# Designing a nanobody against a helix-hairpin-helix protein

The starting design was a 125-residue nanobody (VHH) directed at a helix-hairpin-helix DNA-binding motif class 1 domain-containing protein from Psychrosphaera haliotis, possibly a single domain of it. All structures and binding effects here were predicted by modeling, not measured.

Target sequence: MKSSVQNTKLDVNAATAEQLVSIKGIGPSKAAAIIKYRNEIGGFTSIEELVEVKGIGQKALANLKLFLKV

Starting design: QVQLQESGGGLVQAGGSLRLSCAASGRTVLFYEMGWFRQAPGKEREFVAAISLYGFRTKYVDSVKGRFTISRDNSKNTVYLEMNSLKPEDTAVYYCGAINEYRPLYTSENDYDYWGQGTQVTVSS

A model of the two together, with the target as the first chain:
Amino acid sequence: MKSSVQNTKLDVNAATAEQLVSIKGIGPSKAAAIIKYRNEIGGFTSIEELVEVKGIGQKALANLKLFLKV
Amino acid sequence: QVQLQESGGGLVQAGGSLRLSCAASGRTVLFYEMGWFRQAPGKEREFVAAISLYGFRTKYVDSVKGRFTISRDNSKNTVYLEMNSLKPEDTAVYYCGAINEYRPLYTSENDYDYWGQGTQVTVSS
């Protein structure tokens, strides 16, 4: 039942703000910062690049890698 | 009173290499973007290279791609420009610049908040 939709990581380069805020640890401010960076630089090249986004450090990155992909 | 200090310039023959350094002092917080520009006599200051805070993004002017490498050492608050396969047209005063707040990589001198005094690079044929 749901196995095909669960465990699929969200594509950070296509995600909406609503999808991003559904992730534990991402509020509206971080979601907006992620999208701003994505739009300004033309997309992420790796998930580790999220540390370049204002407000995202290594601890937050470790959590986000469980839910996001490039 | 932030200060940027370039070093490593000099005279080198065509085909040679130089490594420029730019050390930032006067603050403990890292700059989001650091970059290199150059100015030849009678010309406008030209973008050379830029690097993001953690180095995930770099940008180069087309004329130096494959020959120049920008890097940074955040423990020393220092940015570097490794210049290889130098040509006489690379002759210029090289300036280090920095941006205090987050922005995408910029190539315009008008977007940089701080500048060093410059270091001369002269490439003889």

Numbering runs sequentially along each chain, without an antibody scheme, and every mutation refers to the binder.

The design sat against a largely helical, acidic patch, mainly through CDR2. Binder Ser52 and the backbone of residues 53 to 56 hydrogen-bonded to target Glu52. Binder Tyr54 lay against target Val51 and Glu52, while binder Phe56 covered those residues along with target Glu48 and Glu49. Binder Arg57 rested on target Ile41 and Glu49, formed a salt bridge with the latter, and hydrogen-bonded to the backbone of target Gly43. From CDR3, Tyr102 met target Tyr37 and Pro104 met target Glu40.

## 1. Positions 52, 53 and 55

Predicted binding of the target deteriorated after Ser52Arg, Leu53Asn and Gly55Tyr. All three original residues had hydrogen-bonded to target Glu52, and the variant could not be placed reliably. Arginine complements glutamate in charge, but bulky side chains at 52 and 55 may have crowded the loop around it. The starting design remained the running best.

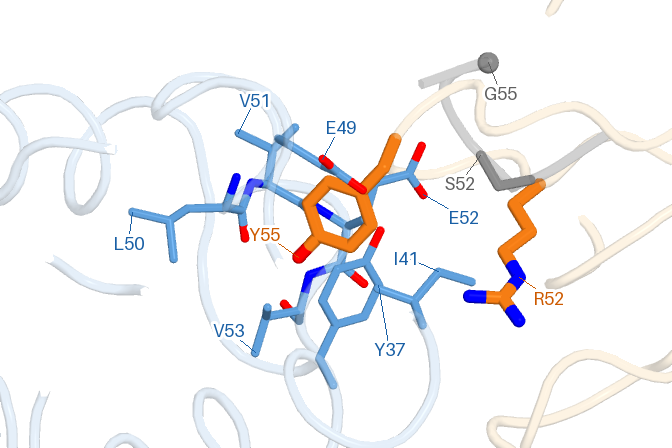
Gly55Tyr and Ser52Arg are overlaid on the earlier pose near target Glu49, Val51 and Glu52, with old side chains gray, new ones orange and target residues blue. Dashes in these pictures mark polar contacts in a single prediction; only those that persist from model to model count as bonds in the text.

## 2. Positions 32, 54 and 102

There was reason to expect that Tyr32His, Tyr54Ile and Tyr102Val made binding weaker, and they were dropped. The tyrosines had respectively grazed target Lys54, covered target Val51 and Glu52, and leaned on target Tyr37. No dependable binding position emerged. Branched isoleucine may have been a poor substitute for the flat ring at 54, though that mutation was not tested alone.

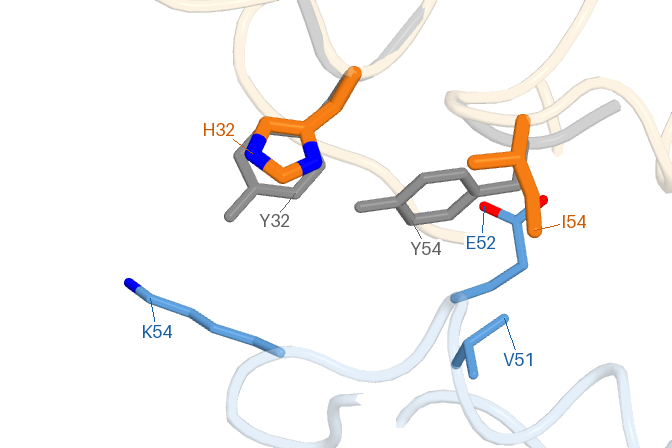
Tyr54Ile and Tyr32His are overlaid on the earlier pose beside target Val51, Glu52 and Lys54.

## 3. Positions 56, 102 and 105

Judged against the running best, Phe56Lys, Tyr102Ile and Leu105Phe conferred diminished predicted binding and were not kept. Binder Phe56 had spread across target Glu48, Glu49, Val51 and Glu52, whereas Leu105 had no consistent partner. The variant's placement was uncertain. Lysine offered a favorable charge but possibly could not replace the ring's broad surface.

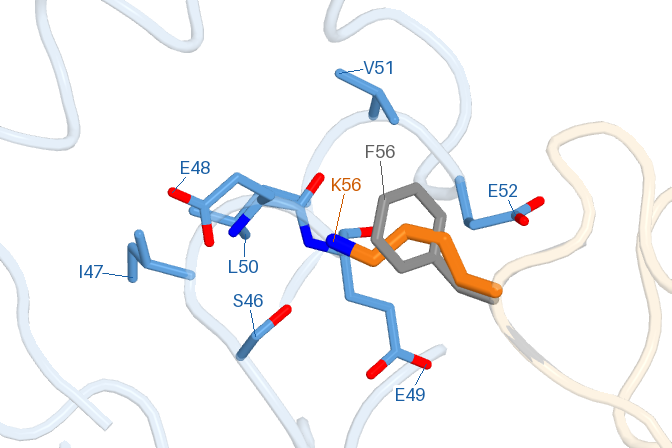
Phe56Lys is overlaid on the earlier pose near target Glu48, Glu49, Val51 and Glu52.

## 4. Positions 53, 56 and 102

Modeled binding deteriorated after Leu53Tyr, Phe56Asn and Tyr102Asn, so the starting design stood. Small polar side chains replaced the rings facing target Glu48 to Glu52 and target Tyr37, while position 53, whose backbone had bonded to target Glu52, grew larger. Lost coverage at 56 was a plausible cause, but no trustworthy complex was available to confirm it.

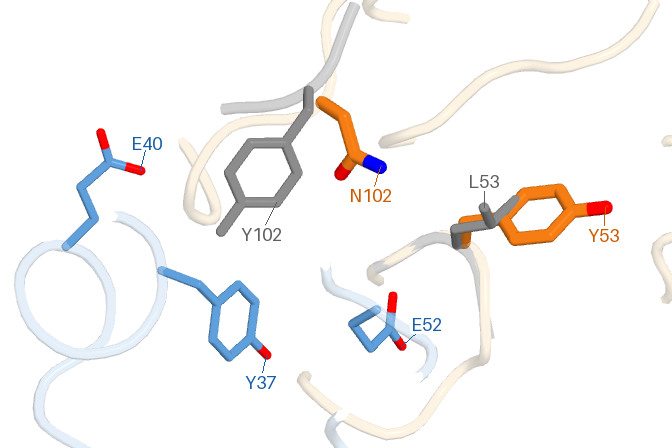
Tyr102Asn and Leu53Tyr are overlaid on the earlier pose with target Tyr37, Glu40 and Glu52.

## 5. Positions 52, 56 and 105

Ser52Val, Phe56Ile and Leu105Tyr were expected to make binding weaker and were set aside. Valine lacks the hydroxyl that suited binder Ser52 to bonding with target Glu52, and isoleucine keeps the hydrophobicity of Phe56 without its shape. Either loss could have contributed, although the model did not settle on an orientation.

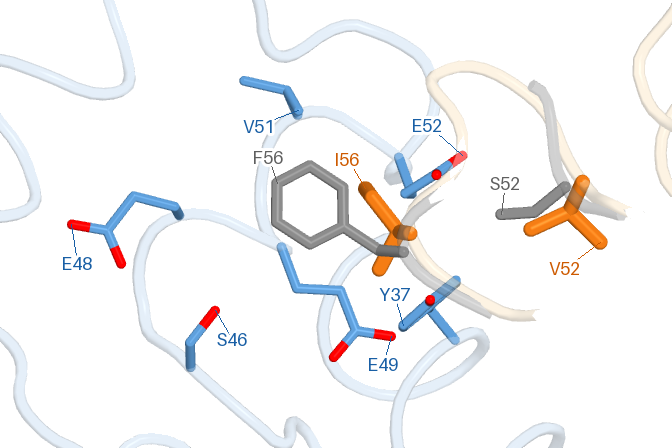
Phe56Ile and Ser52Val are overlaid on the earlier pose near target Glu48, Glu49, Val51 and Glu52.

## 6. Positions 57, 102 and 105

Compared with the running best, Arg57Asn, Tyr102Leu and Leu105His conferred diminished predicted binding and were discarded. Binder Arg57 had linked target Ile41, Gly43 and Glu49. Asparagine is shorter and neutral, so it could not preserve the salt bridge with target Glu49. This may explain the decline, though the new contacts could not be established.

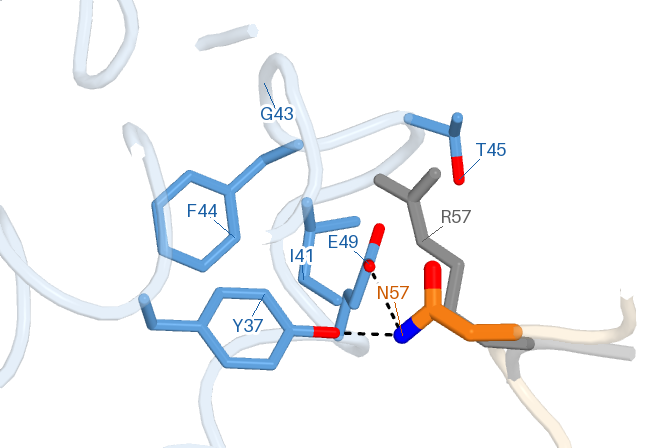
Arg57Asn is shown near target Ile41, Gly43 and Glu49.

## 7. Positions 53, 56 and 104

Predicted binding deteriorated after Leu53Gly, Phe56Leu and Pro104Ile, leaving the running best unchanged. The variant had no well-defined position on the target. Besides removing the ring at 56, these mutations may have loosened both loops: glycine added flexibility beside target Glu52, and isoleucine replaced the rigid proline that had touched target Glu40.

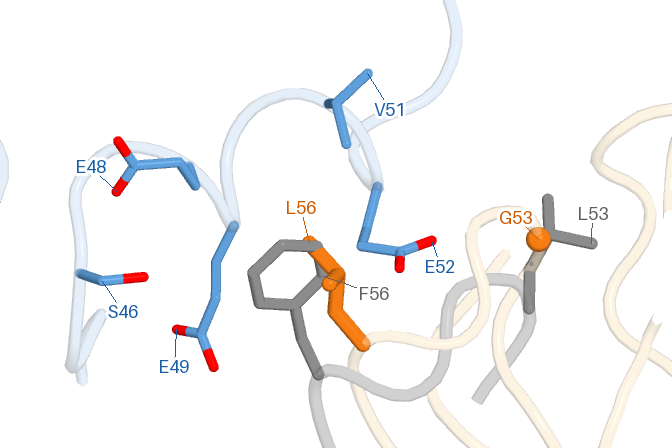
Phe56Leu and Leu53Gly are shown near target Glu48, Glu49, Val51 and Glu52.

## 8. Positions 52, 103 and 109

There was reason to expect that Ser52Thr, Arg103Val and Glu109Pro made binding much stronger, and this variant became the running best. Binder Thr52 kept the hydrogen bond to target Glu52. Val103 brushed target Glu40, where arginine had made no steady contact, and position 109 still had no partner. Elsewhere, binder Tyr102 gained contact with target Lys36, and binder Leu105 with target Ile41.

Threonine's extra methyl group may have steadied CDR2, while valine and proline may have helped CDR3 settle against the helix. Their individual contributions could not be separated.

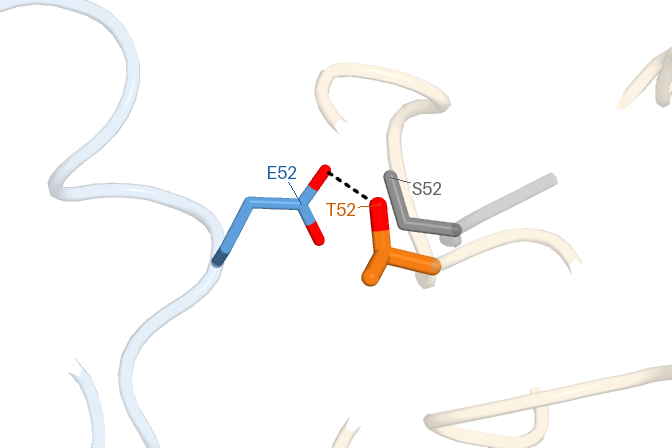
Ser52Thr is shown with target Glu52.

## 9. Positions 52, 54 and 55

Judged against the new running best, Thr52Ser, Tyr54Leu and Gly55Met conferred greatly diminished predicted binding and were dropped. All three sites had bonded to target Glu52, and the variant's orientation was unresolved. Serine retained a hydroxyl, but leucine removed the ring over target Val51. Methionine may also have strained a turn suited to glycine.

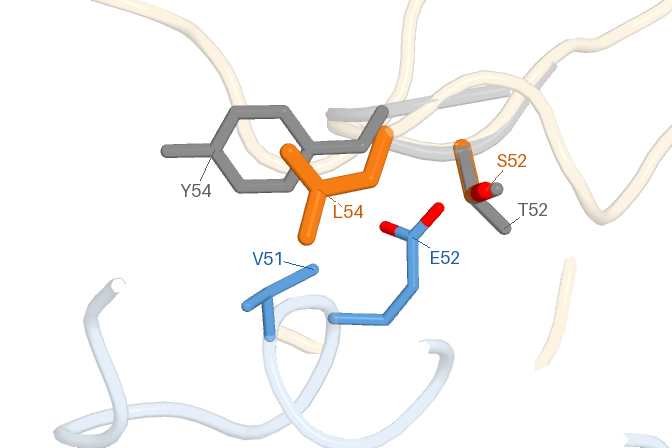
Tyr54Leu and Thr52Ser are overlaid on the earlier pose beside target Val51 and Glu52.

## 10. Positions 57, 102 and 105

Modeled binding deteriorated sharply after Arg57Asn, Tyr102Met and Leu105Gln, so the step 8 design stayed. In that design, binder Arg57 bonded to the backbone of target Ile41 and Gly43 and paired with target Glu49. Binder Tyr102 touched target Lys36, Tyr37, Val53 and Lys54, and binder Leu105 lay against target Ile41. No reliable complex emerged; losing arginine's charge and reach, and making 105 polar, were plausible causes.

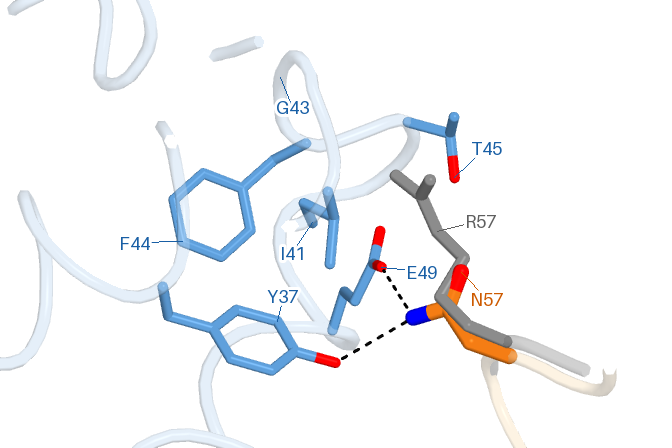
Arg57Asn is shown with target Tyr37, Ile41, Gly43 and Glu49.

## 11. Positions 55, 56 and 104

Gly55Asn, Phe56Arg and Pro104Tyr were expected to make binding much weaker and were not kept. They altered two residues whose backbones bonded to target Glu52, plus a proline nestled against target Tyr37, Glu40 and Ile41. The variant could not be positioned with any certainty. As in step 3, a positive charge at 56 did not rescue the combination, suggesting that shape mattered more there.

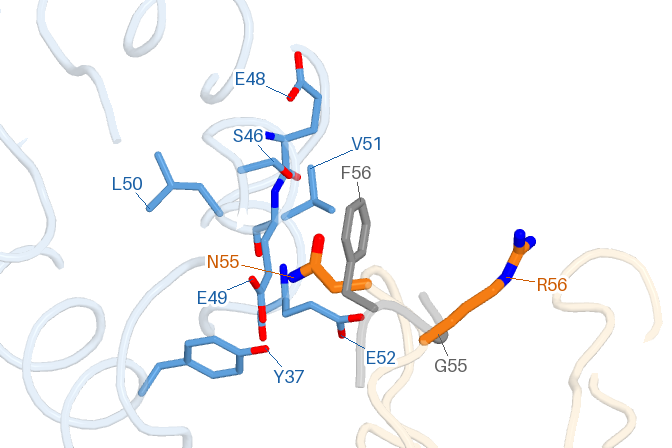
Gly55Asn and Phe56Arg are overlaid on the earlier pose near target Glu48, Glu49, Val51 and Glu52.

## 12. Positions 33, 100 and 102

Judged against the running best, Glu33Tyr, Asn100Ala and Tyr102Gly conferred improved predicted binding, and all three were carried forward. Binder Tyr33, in CDR1, hydrogen-bonded to the backbone of target Glu52, where glutamate had made no lasting contact. Position 100 remained unengaged, and Gly102 gave up all of tyrosine's contacts. Binder Thr52 now also pressed against target Glu52, and binder Val103 against target Lys36 and Glu40, while binder Pro104 lost touch with target Glu40.

The new bond and the removal of a negative charge near an acidic surface may both have helped. Tyr102 was dispensable in this combination, so its replacement need not have caused the earlier declines.

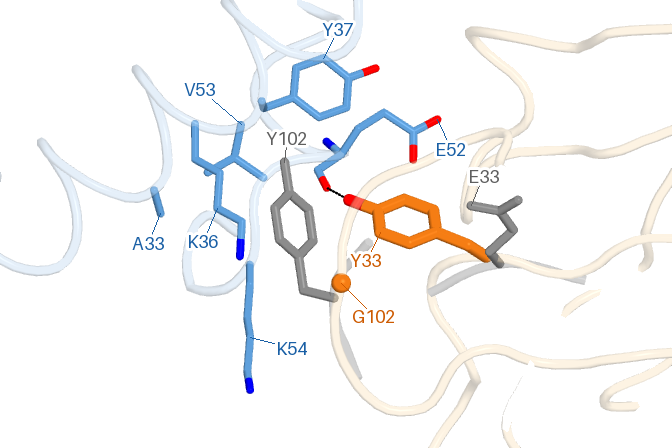
Tyr102Gly and Glu33Tyr are shown near target Lys36, Tyr37, Glu52 and Lys54.

## 13. Positions 29, 30 and 101

Predicted binding remained comparable after Val29Ile, Leu30Val and Glu101Ser, and the step 12 design was retained. Neither CDR1 position engaged the target before or after. Binder Glu101 had formed a salt bridge with target Lys54, which serine only grazed. That lysine also lost contact with binder Tyr32, but gained a bond to the backbone of binder Phe31 and contact with binder Leu53. These exchanges may have balanced out.

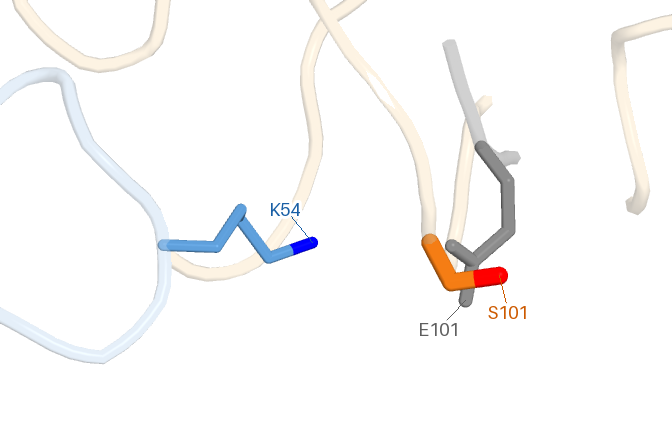
Glu101Ser is shown with target Lys54.

## 14. Positions 52, 102 and 109

There was reason to expect that Thr52Ser, Gly102Pro and Pro109Glu made binding much weaker, and they were discarded. Only Thr52 had steadily touched the target, bonding to and pressing against its Glu52. The variant lacked a dependable orientation. It reversed two step 8 mutations and restricted the backbone at 102, so both lost contact and altered CDR3 shape were possible explanations.

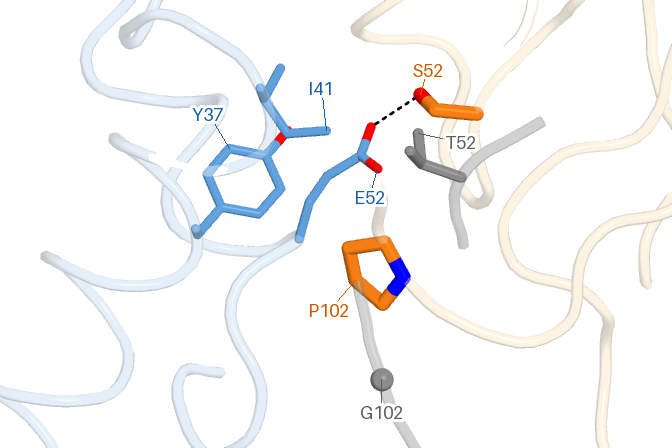
Thr52Ser and Gly102Pro are shown near target Tyr37, Ile41 and Glu52.

## 15. Positions 32, 56 and 103

Relative to the running best, Tyr32Leu, Phe56Met and Val103Thr conferred greatly diminished predicted binding and were set aside. Binder Leu32 lost tyrosine's contact with target Lys54. However, binder Met56 still touched target Glu48, Glu49 and Glu52 and kept its backbone bond, and binder Thr103 still met target Lys36 and Glu40. The contacts did not explain so large a decline; flexible methionine and polar threonine may have fitted the same surfaces less well.

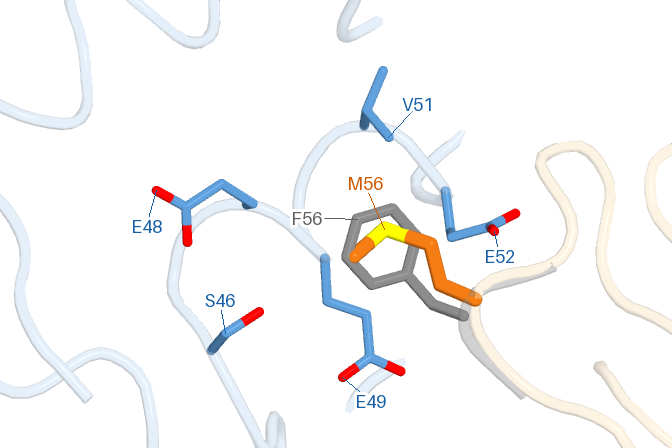
Phe56Met is shown near target Glu48, Glu49, Val51 and Glu52.

## 16. Positions 32, 52 and 103

Modeled binding deteriorated sharply after Tyr32His, Thr52Ser and Val103Asn, leaving the running best unchanged. The original residues had touched target Lys54, Glu52, and Lys36 and Glu40, respectively; their replacements could not be located reliably. Asparagine may have been less suited than valine to the nonpolar stems of target Lys36 and Glu40. Serine at 52 again accompanied a large decline, though never in isolation.

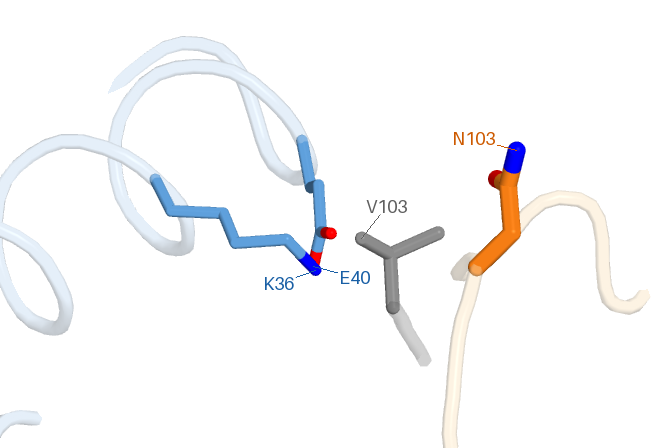
Val103Asn is shown with target Lys36 and Glu40.

## 17. Positions 54, 101 and 104

Tyr54Trp, Glu101Tyr and Pro104Arg were expected to make binding much weaker and were dropped. Binder Trp54 preserved the contacts with target Val51 and Glu52, while Tyr101 lost the salt bridge to target Lys54. Binder Arg104 formed a salt bridge with target Glu40 but gave up proline's contacts with target Tyr37 and Ile41. Binder Tyr33 also lost its bond to target Glu52, and binder Thr52 its close packing there. The larger side chains may have shifted the fit more than the new charge pair could offset.

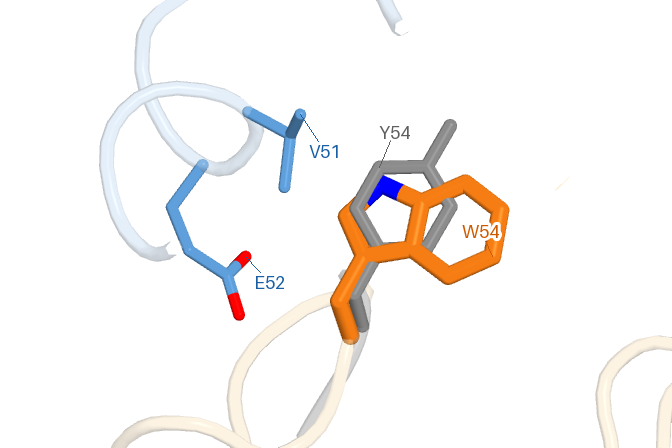
Tyr54Trp is shown beside target Val51 and Glu52.

## 18. Positions 53, 101 and 110

Judged against the running best, Leu53Ala, Glu101Ser and Asn110Glu conferred improved predicted binding, and this variant took its place. Binder Ala53 kept the backbone bond to target Glu52, which did not require leucine's bulk. Binder Ser101 gave up the salt bridge to target Lys54, binder Tyr32 lost contact with that lysine, and position 110 remained unengaged. The contacts did not account for the gain, but, as in step 13, they suggested that the salt bridge was expendable.

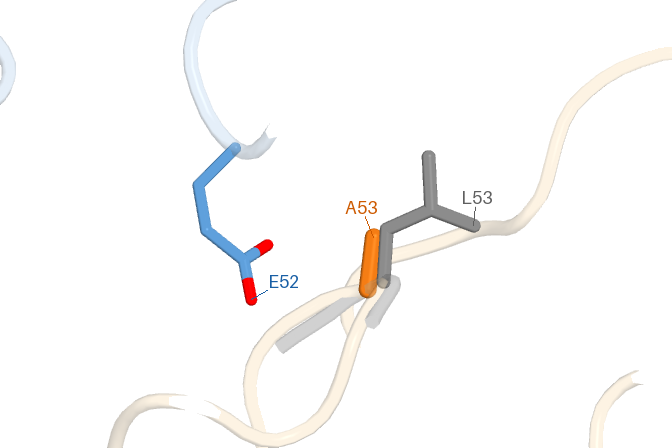
Leu53Ala is shown with target Glu52.

## 19. Positions 31, 106 and 108

Predicted binding deteriorated after Phe31Asp, Tyr106Arg and Ser108Asn, and they were not kept. None of these positions steadily touched the target before or after, and binder Pro104 regained contact with target Glu40. The contacts left the decline unexplained. Replacing two aromatic residues with charged ones may have disturbed the loops' internal support.

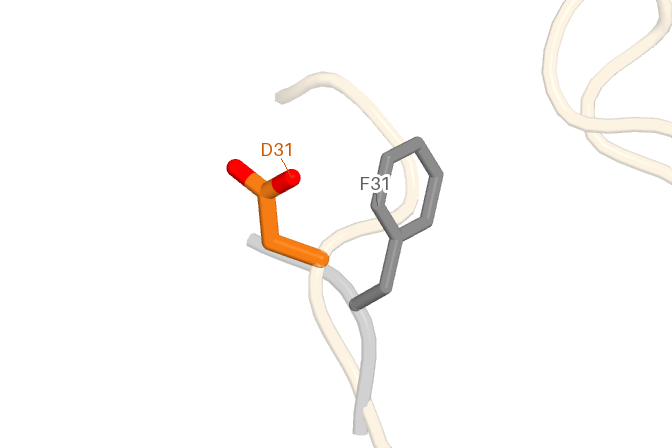
Phe31Asp is shown, with no target residue close enough to be drawn.

## The resulting design

The overall best was the step 18 design, carrying Glu33Tyr, Ser52Thr, Leu53Ala, Asn100Ala, Glu101Ser, Tyr102Gly, Arg103Val, Glu109Pro and Asn110Glu. Its predicted binding was far better than the starting design's, although its modeled interface was only moderately confident.

Final design: QVQLQESGGGLVQAGGSLRLSCAASGRTVLFYYMGWFRQAPGKEREFVAAITAYGFRTKYVDSVKGRFTISRDNSKNTVYLEMNSLKPEDTAVYYCGAIASGVPLYTSPEDYDYWGQGTQVTVSS

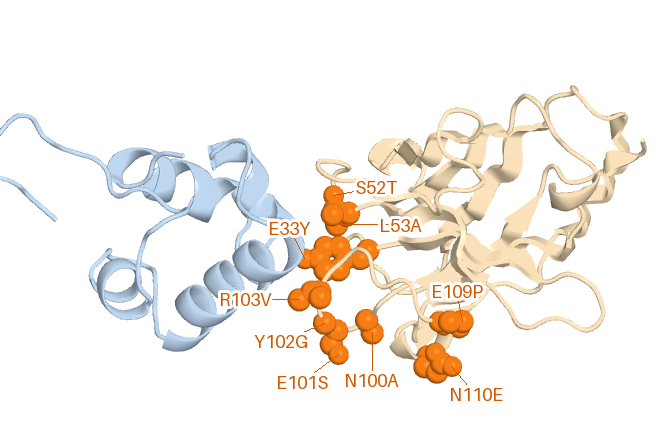
The whole final complex is shown with the target pale blue, the binder pale orange and side chains that differ from the start as orange spheres.

## What this target wants from a binder

Because mutations came in groups, the preferences at individual positions were inferences. Above all, the predictions favored a CDR2 loop that surrounded target Glu52 with hydrogen bonds, from Thr52 and the backbone of residues 53 to 56, supported by Tyr33 from CDR1. Alanine sufficed at binder position 53, and glycine was favored at 55. Flat aromatic rings suited binder positions 54 and 56, with tyrosine over target Val51 and Glu52 and phenylalanine over target Glu48, Glu49 and Glu52. Position 57 favored arginine, long and positive enough to pair with target Glu49 while reaching the backbone of target Ile41 and Gly43.

In CDR3, the predictions favored nonpolar side chains against the helix: Val103 on target Lys36 and Glu40, Pro104 on target Tyr37 and Ile41, and Leu105 on target Ile41. Small residues served at binder positions 100 to 102, and steady contact with target Lys54 appeared optional.

The predictions argued against combinations that removed the hydroxyl at binder position 52 or returned it to serine, enlarged Gly55, replaced Tyr54, Phe56 or Arg57, or put polar or bulkier residues at 103 to 105. Despite the acidic surface, every variant that added a lysine or arginine had weaker predicted binding, so the modeling favored close fit and backbone hydrogen bonds over extra positive charge.